A minibinder against TsaE, one side chain at a time

How does a small helical protein hold on to a surface that mixes greasy side chains with charged ones, most of them acidic? Covering the greasy parts releases water, but covering a charge costs energy unless it gets a partner. This is the problem posed by our site on TsaE, a tRNA threonylcarbamoyladenosine biosynthesis protein from Gammaproteobacteria.

The target sequence is MEELIGEKETEDKAKNFASLIKGFKNSLLINLIGNLGAGKTTFVRGLIQELGFDEFVKSPTFTIVESYESDNLKVFHFDLYRIEDDRELQAIGVEDYLTEENAITLVEWPEKSKRYFNNPDYIIELNHCDNDEKRLINIIKDLRQ

Our 63-residue binder starts as EEIKIEEMSPLELKARLLFYLALYNGEGYKEYFELFEKASEEEQKRIAKIARQAIKFFSKYFR

In silico complex, binder last:
């Protein structure tokens, strides 16, 4: 695991990761795992910025999903923190999001869904350390696909 | 393809209103899900599409 000090290092790590995946083909699913305050949304912000979107990024905890779309790239940012049943995801059309081409789907709290987001291309694991500013990150590429 | 407002049934218009309220201030979210769950399977697909259209609109203009 790698140590990150402060939000800037988390954002910079996300921007490096974004540069690594810019050559993706088809679509990517990226699951973010970690407790509240672990830096998941900070990582997503850095990633979305490097992908070319300058909008304000906050976790869509209440709205479940936010979309960032250009002519050649779509980014969908899910936060499942408040989801209690997969039918809530069906009510916002999750299956249509998952079939989009040229899309990167970023999911916070993927473990809240039993049916969806089960085959990620990458897992971003973030952990809070003893220090308020220190985080641990691990980036796992799913090679079983 | 987008579902146009003039093509929406009264049920679909109510679902749209509830979901926009949910996006705006969080109110109506539970009522939206209750309406969705009681709808037929065919209507559920249309309601979910209407919600997705609203999310896309809000994400673009009201972030």
């Amino acid at each position: 695991m790698e140590e990150l000090i402060g939000e800037k290092e988390t954002e910079d790590k996300a921007k490096n990761f974004a540069s690594l995946i810019k050559g993706f083909k088809n679509s990517l699913l990226i699951n973010l795992i970690g407790n509240l305050g672990a830096g998941k949304t900070t990582f997503v912000r850095g990633l979305i910025q490097e992908l070319g979107f300058d909008e304000f990024v906050k976790s869509p905890t209440f709205t479940i999903v936010e979309s960032y779309e250009s002519d050649n790239l779509k980014v969908f940012h899910f936060d499942l923190y408040r989801i209690e049943d997969d039918r809530e995801l069906q009510a916002i059309g999750v299956e249509d999001y998952l079939t989009e081409e040229n899309a990167i789907t970023l999911v916070e709290w993927p473990e809240k869904s039993k049916r969806y987001f089960n085959n990620p291309d990458y897992i971003i694991e973030l952990n809070h350390c003893d220090n308020d500013e220190k985080r641990l990150i691990n980036i796992i590429k799913d090679l079983r696909q | 393809e987008e579902i146009k407002i003039e093509e929406m049934s009264p049920l679909e218009l109510k679902a749209r209103l509830l979901f926009y309220l949910a996006l705006y201030n969080g109110e109506g979210y539970k009522e939206y899900f209750e309406l969705f769950e009681k709808a037929s399977e065919e209507e559920q697909k249309r309601i979910a599409k209407i919600a997705r259209q609203a999310i896309k609109f809000f994400s673009k203009y009201f972030r």

Nothing here is measured in a lab: both structures and outcomes are computed predictions. Every edit is on the binder, and each mutant is built from and compared with the best design so far, the template.

We begin with threonine in place of Leu11, leucine in place of Phe33 and arginine in place of Lys56. Leu11 has no steady target contact, Phe33 rests on the target's Glu88 and Ala91, and Lys56 forms a salt bridge with its Glu69. Predicted binding is essentially unchanged, so we keep the starting design. The leucine reaches only Glu88, the arginine preserves the bridge, and the binder's Tyr29 now touches Glu88 too. Keeping the hydrophobicity and the charge may be enough here.

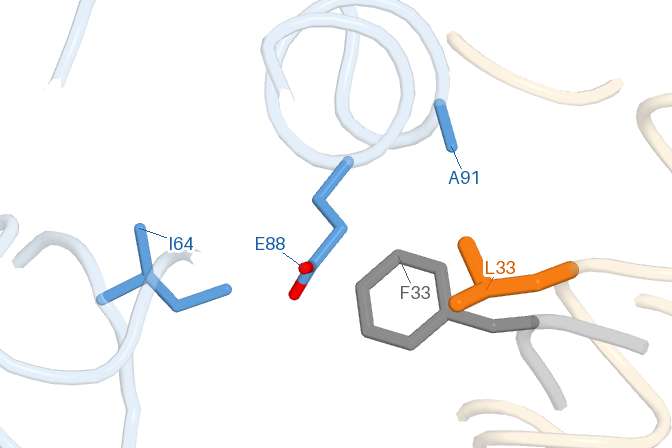
Leucine in place of Phe33 near the target's Ile64, Glu88 and Ala91, with the old side chain gray, the new one orange and target residues blue. These views use one predicted model apiece and draw its polar contacts as dashes; the text counts only contacts that most of the models share.

Next comes histidine in place of Ser59, which hydrogen-bonds to the target's Glu66 and the backbone of Ser67. Predicted binding is reduced. Histidine makes both bonds, but the binder's Arg63 loses its own bond to that backbone. The ring probably crowds a polar network that serine fits into.

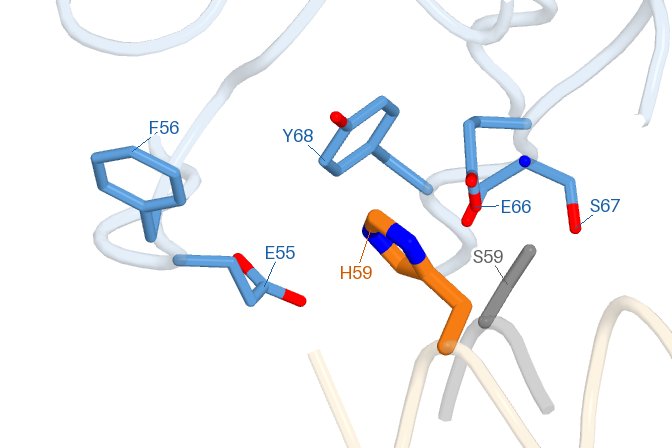
Histidine in place of Ser59, with the target's Glu66, Ser67 and Tyr68.

Now take methionine in place of Arg52, which lies against the target's Asp96, Tyr97 and Glu100 and forms a salt bridge with Glu100. Predicted binding is sharply reduced, and the binder can no longer be placed reliably. Methionine is long but neutral, so this acidic patch seems to need the charged, hydrogen-bonding tip of arginine.

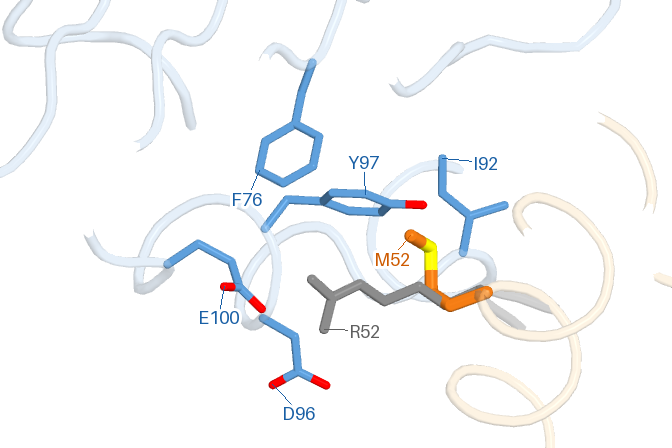
Methionine in place of Arg52, overlaid on the template's pose, with the target's Asp96, Tyr97 and Glu100.

Another mutant has proline in place of Phe19, arginine in place of Phe36 and serine in place of Gln44. Phe19 touches the target's Ile92, Phe36 covers Gln90 and Ala91, and Gln44 has no regular partner. Again predicted binding is greatly reduced, with no trustworthy arrangement of the complex. Proline could disrupt the first helix, and arginine puts a charge where a ring sat, but we cannot apportion the blame.

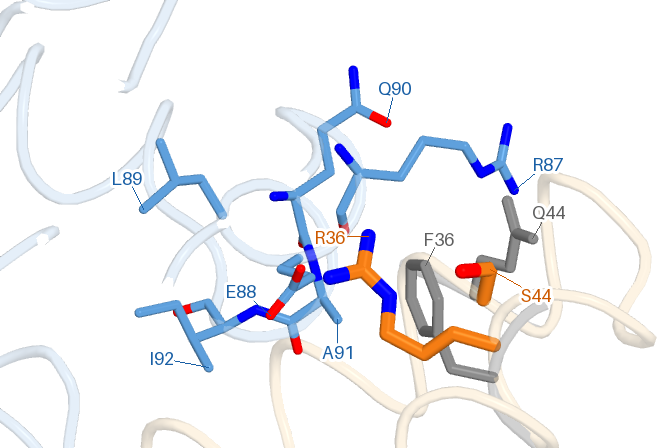
Arginine in place of Phe36 and serine in place of Gln44, overlaid on the template's pose, with the target's Arg87, Gln90 and Ala91.

What about methionine alone in place of Phe36, the ring over the target's Gln90 and Ala91? Predicted binding is heavily reduced, and the binder's position becomes uncertain. Hydrophobicity alone is apparently insufficient. A rigid, flat ring may cover this stretch of target helix as a flexible chain cannot.

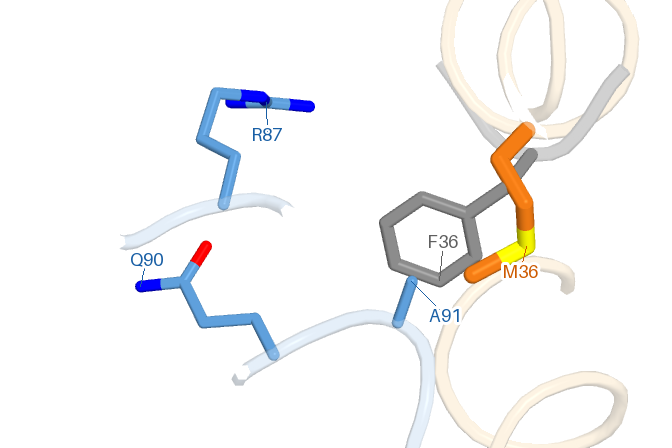
Methionine in place of Phe36, overlaid on the template's pose, with the target's Arg87, Gln90 and Ala91.

On the third helix, we try threonine in place of Ile55, which sits against the target's Val65 and Ile92. Predicted binding is improved, and this mutant becomes the template. Threonine keeps Val65 and lets go of Ile92, while the binder's Tyr29 settles against Glu88 and hydrogen-bonds to it. Perhaps a smaller branched side chain lets the helices seat more comfortably.

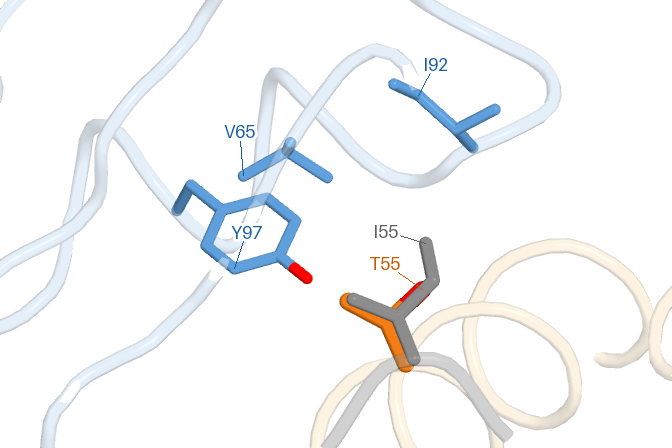
Threonine in place of Ile55, with the target's Val65, Ile92 and Tyr97.

From there we put asparagine in place of Tyr29, tyrosine in place of Ala51 and asparagine in place of Lys56. On the target, Tyr29 touches Ile64 and Glu88, Ala51 grazes Ala91 and Ile92, and Lys56 pairs with Glu69. The result is a large reduction in predicted binding. The new residues hydrogen-bond to the backbones of Phe62 and Thr63 and to Ser67, respectively, and Tyr51 meets Ile92. But the binder's Phe19 leaves Ile92, Phe33 leaves Ala91 and Arg52 leaves Asp96. The added bonds seem poor compensation for lost packing and a lost salt bridge.

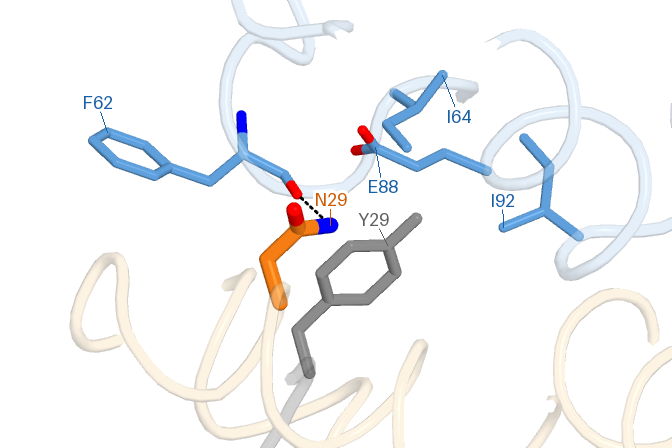
Asparagine in place of Tyr29, with the target's Phe62, Ile64 and Glu88.

Consider leucine in place of Phe33, tyrosine in place of Phe36 and alanine in place of Arg63. The two rings together cover the target's Arg87, Glu88, Gln90 and Ala91, while Arg63 touches Glu55, pairs with Glu66 and hydrogen-bonds to Ser67 and Tyr68. Predicted binding is strongly reduced. Leucine keeps only Glu88, tyrosine only Ala91, and alanine makes just glancing contacts. The bridge from the binder's Glu37 to Arg87 also goes. Since this leucine was tolerated in an earlier combination, suspicion leans toward the other two edits.

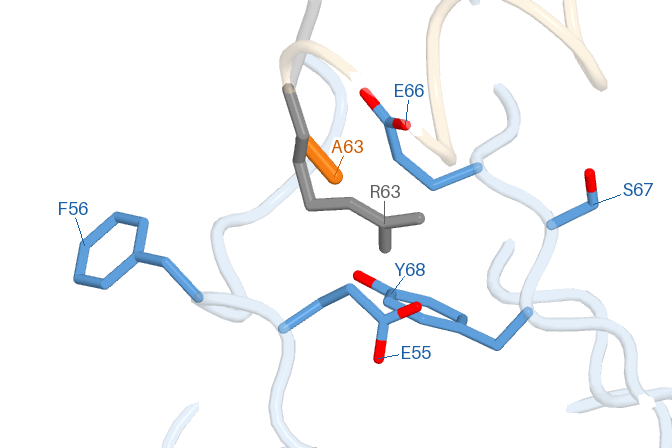
Alanine in place of Arg63, with the target's Glu55, Glu66, Ser67 and Tyr68.

Now we combine aspartate in place of Tyr29, isoleucine in place of Glu37 and serine in place of Thr55. Their predecessors touch, in turn, the target's Ile64 and Glu88, its Arg87, and its Val65. Predicted binding is much reduced, leaving no dependable complex to inspect. Aspartate might be repelled by Glu88, and serine lacks a methyl group to offer Val65, but neither edit is tested alone.

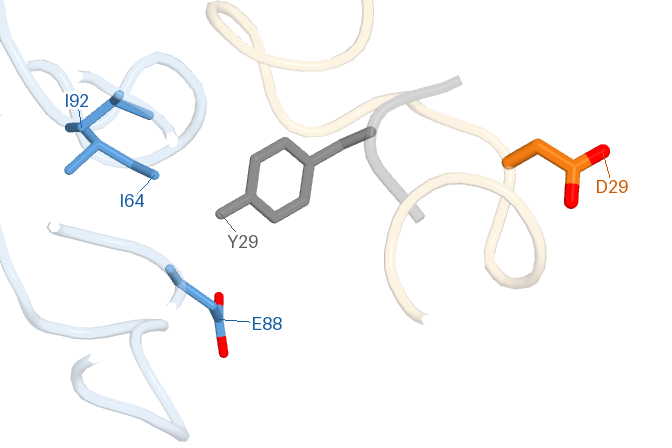
Aspartate in place of Tyr29, overlaid on the template's pose, with the target's Ile64, Glu88 and Ile92.

Suppose we put only alanine in place of Phe33, which spans the target's Arg87, Glu88 and Ala91. Predicted binding is reduced, and by a wide margin. Alanine keeps no steady contact, and the binder's Tyr29 stops resting on Glu88. New contacts, including the binder's Phe58 on Thr63, do not make up for this. Alongside the leucine result, this suggests that the position needs hydrophobic bulk, though perhaps not a ring.

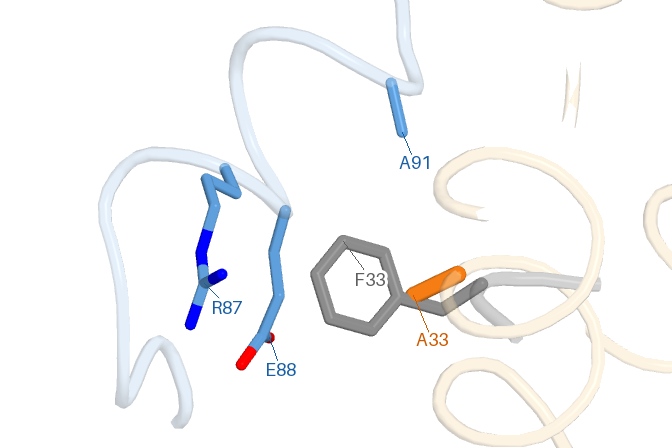
Alanine in place of Phe33, with the target's Arg87, Glu88 and Ala91.

Then comes arginine in place of Lys30, tryptophan in place of Phe33 and tyrosine in place of Arg63. Lys30 has no steady partner, Phe33 lies along the target's Arg87, Glu88 and Ala91, and Arg63 ties into Glu66, Ser67 and Tyr68. Here predicted binding is steeply reduced. Arg30 stays free and tryptophan extends its reach to Asp85, but tyrosine merely leans on the target's Lys58 and Glu66. Losing the salt bridge and hydrogen bonds of Arg63 is a plausible cause, although tryptophan could also be too large.

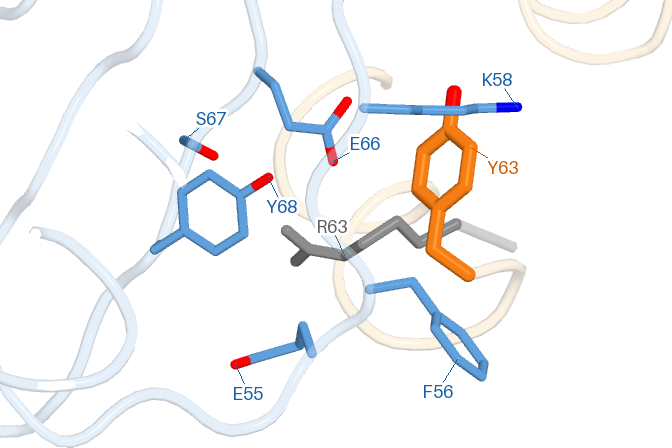
Tyrosine in place of Arg63, with the target's Lys58, Glu66, Ser67 and Tyr68.

In the first helix, we try glutamate in place of Leu17, which has no steady contact with the target. Predicted binding is greatly reduced. Glutamate finds no partner either, and the binder's Tyr29 gains a contact with Ile92, so the interface offers little explanation. The leucine may help hold the binder's own helices together, a job that suits a charge poorly.

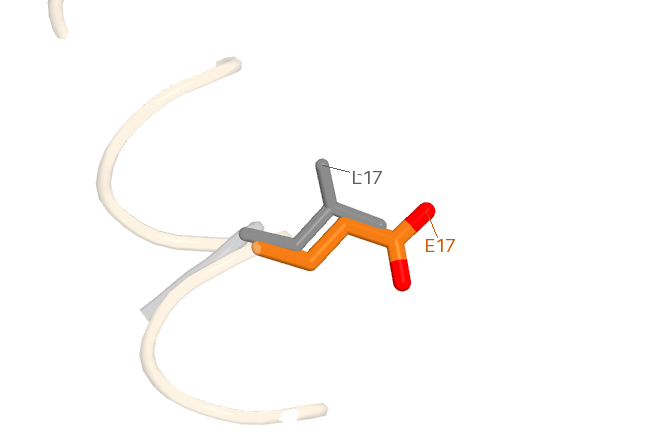
Glutamate in place of Leu17, with no target residue near enough to draw.

We return to arginine in place of Lys56, the partner of the target's Glu69, this time alone. Predicted binding is about the same, and the template stands. Arginine bridges to both Glu69 and Glu100, but it also approaches the target's positive Lys74, and the binder's Tyr29 eases off Glu88. The gains and costs may cancel.

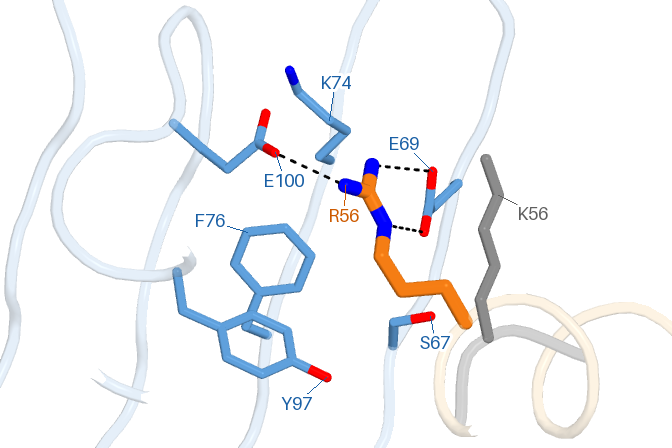
Arginine in place of Lys56, with the target's Glu69, Lys74 and Glu100.

Our next mutant carries arginine in place of Phe19, isoleucine in place of Tyr29 and arginine in place of Lys49. Phe19 touches the target's Ile92, Tyr29 touches Ile64 and Glu88, and Lys49 has no steady partner. Predicted binding is far lower. Arg19 hydrogen-bonds to the backbone of Thr63 and Arg49 pairs with Asp96, but Ile29 only brushes Phe62, and the binder's Ser59 loses its bond to Glu66. Stripping two rings from the target's isoleucines probably outweighs the new polar contacts.

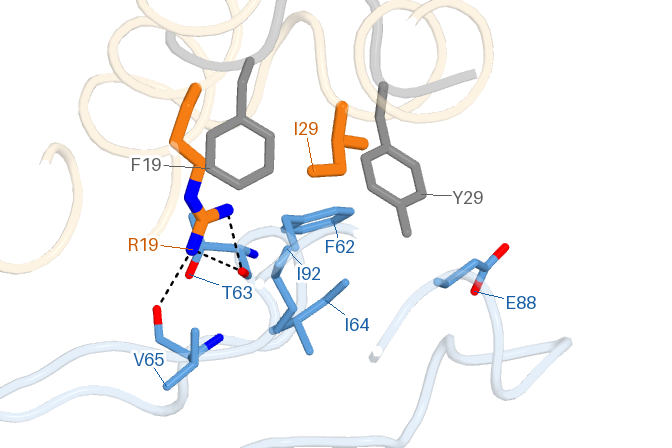
Isoleucine in place of Tyr29 and arginine in place of Phe19, with the target's Phe62, Thr63, Ile64 and Ile92.

How about tyrosine in place of Leu23, which rests on the target's Thr63? Predicted binding is reduced. Tyrosine keeps Thr63 and adds a hydrogen bond to Glu66, so the contacts alone do not explain the drop. The ring may fit awkwardly, or intrude on a glutamate already engaged by the binder's Ser59 and Arg63.

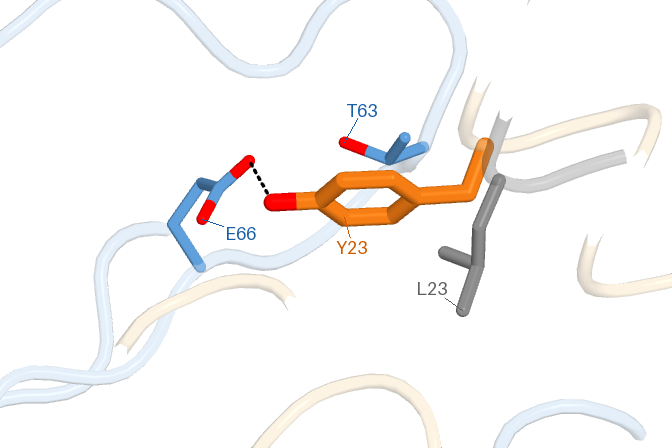
Tyrosine in place of Leu23, with the target's Thr63 and Glu66.

Now take phenylalanine in place of Tyr32, leucine in place of Glu37 and glycine in place of Ala48. Tyr32 sits on the target's Ala91 and hydrogen-bonds to its backbone, Glu37 pairs with Arg87, and Ala48 skims the stretch from Gln90 to Gly93. Predicted binding is improved, and all three edits enter the template. Phe32 stays on Ala91, Leu37 lies against Arg87, and Gly48 still only skims the target. The binder's Phe33 trades Ala91 for Asp85, its Lys49 pairs with Asp96, and its Ala51 meets Ile92. A closer fit may repay the two lost polar links, but no single edit can claim the credit.

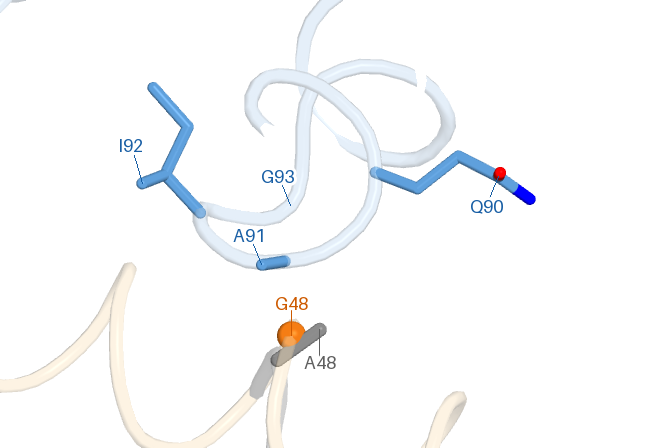
Glycine in place of Ala48, with the target's Gln90, Ala91, Ile92 and Gly93.

We also try serine in place of Glu6, a loop residue with no steady target contact. Predicted binding is reduced, so the edit is dropped. Serine has no target partner either, and the contacts leave this result unexplained.

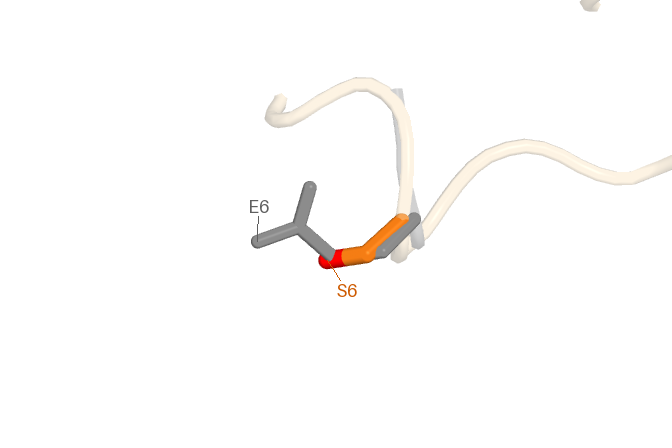
Serine in place of Glu6, with no target residue near enough to draw.

The best design therefore carries Phe32, Leu37, Gly48 and Thr55. Its predicted binding is greatly improved over the start, and its interface is modelled with confidence.

Its sequence is EEIKIEEMSPLELKARLLFYLALYNGEGYKEFFELFLKASEEEQKRIGKIARQATKFFSKYFR

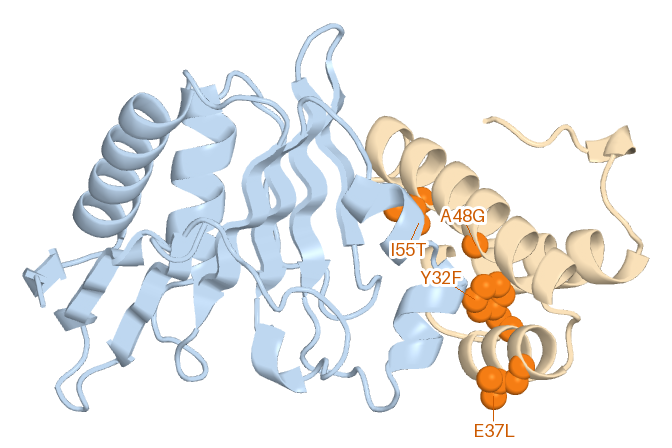
The whole final complex, with the target pale blue, the binder pale orange and side chains that differ from the start as orange spheres.

So what does this target want? Along its helix from Arg87 to Ile92, the predictions favor hydrophobic cover: phenylalanine at binder position 36, a bulky side chain at 33 and, as a set, Phe32, Leu37 and Gly48. They also favor keeping Phe19 and Tyr29 against the target's Ile92 and Ile64, although those rings were only ever changed alongside other edits.

For the acidic residues, the predictions favor positive partners: arginine at binder position 52 for Glu100, lysine or arginine at 56 for Glu69, and probably arginine at 63 for Glu55 and Glu66. Modest side chains suit the spaces between, with threonine at 55, serine at 59 and leucine at 23.

They argue against enlarging those three, removing the charge at 52, cutting back the bulk at 33 to alanine or putting a charge at 17. And they warn that an extra hydrogen bond need not improve predicted binding, while a residue away from the interface is not necessarily free to change.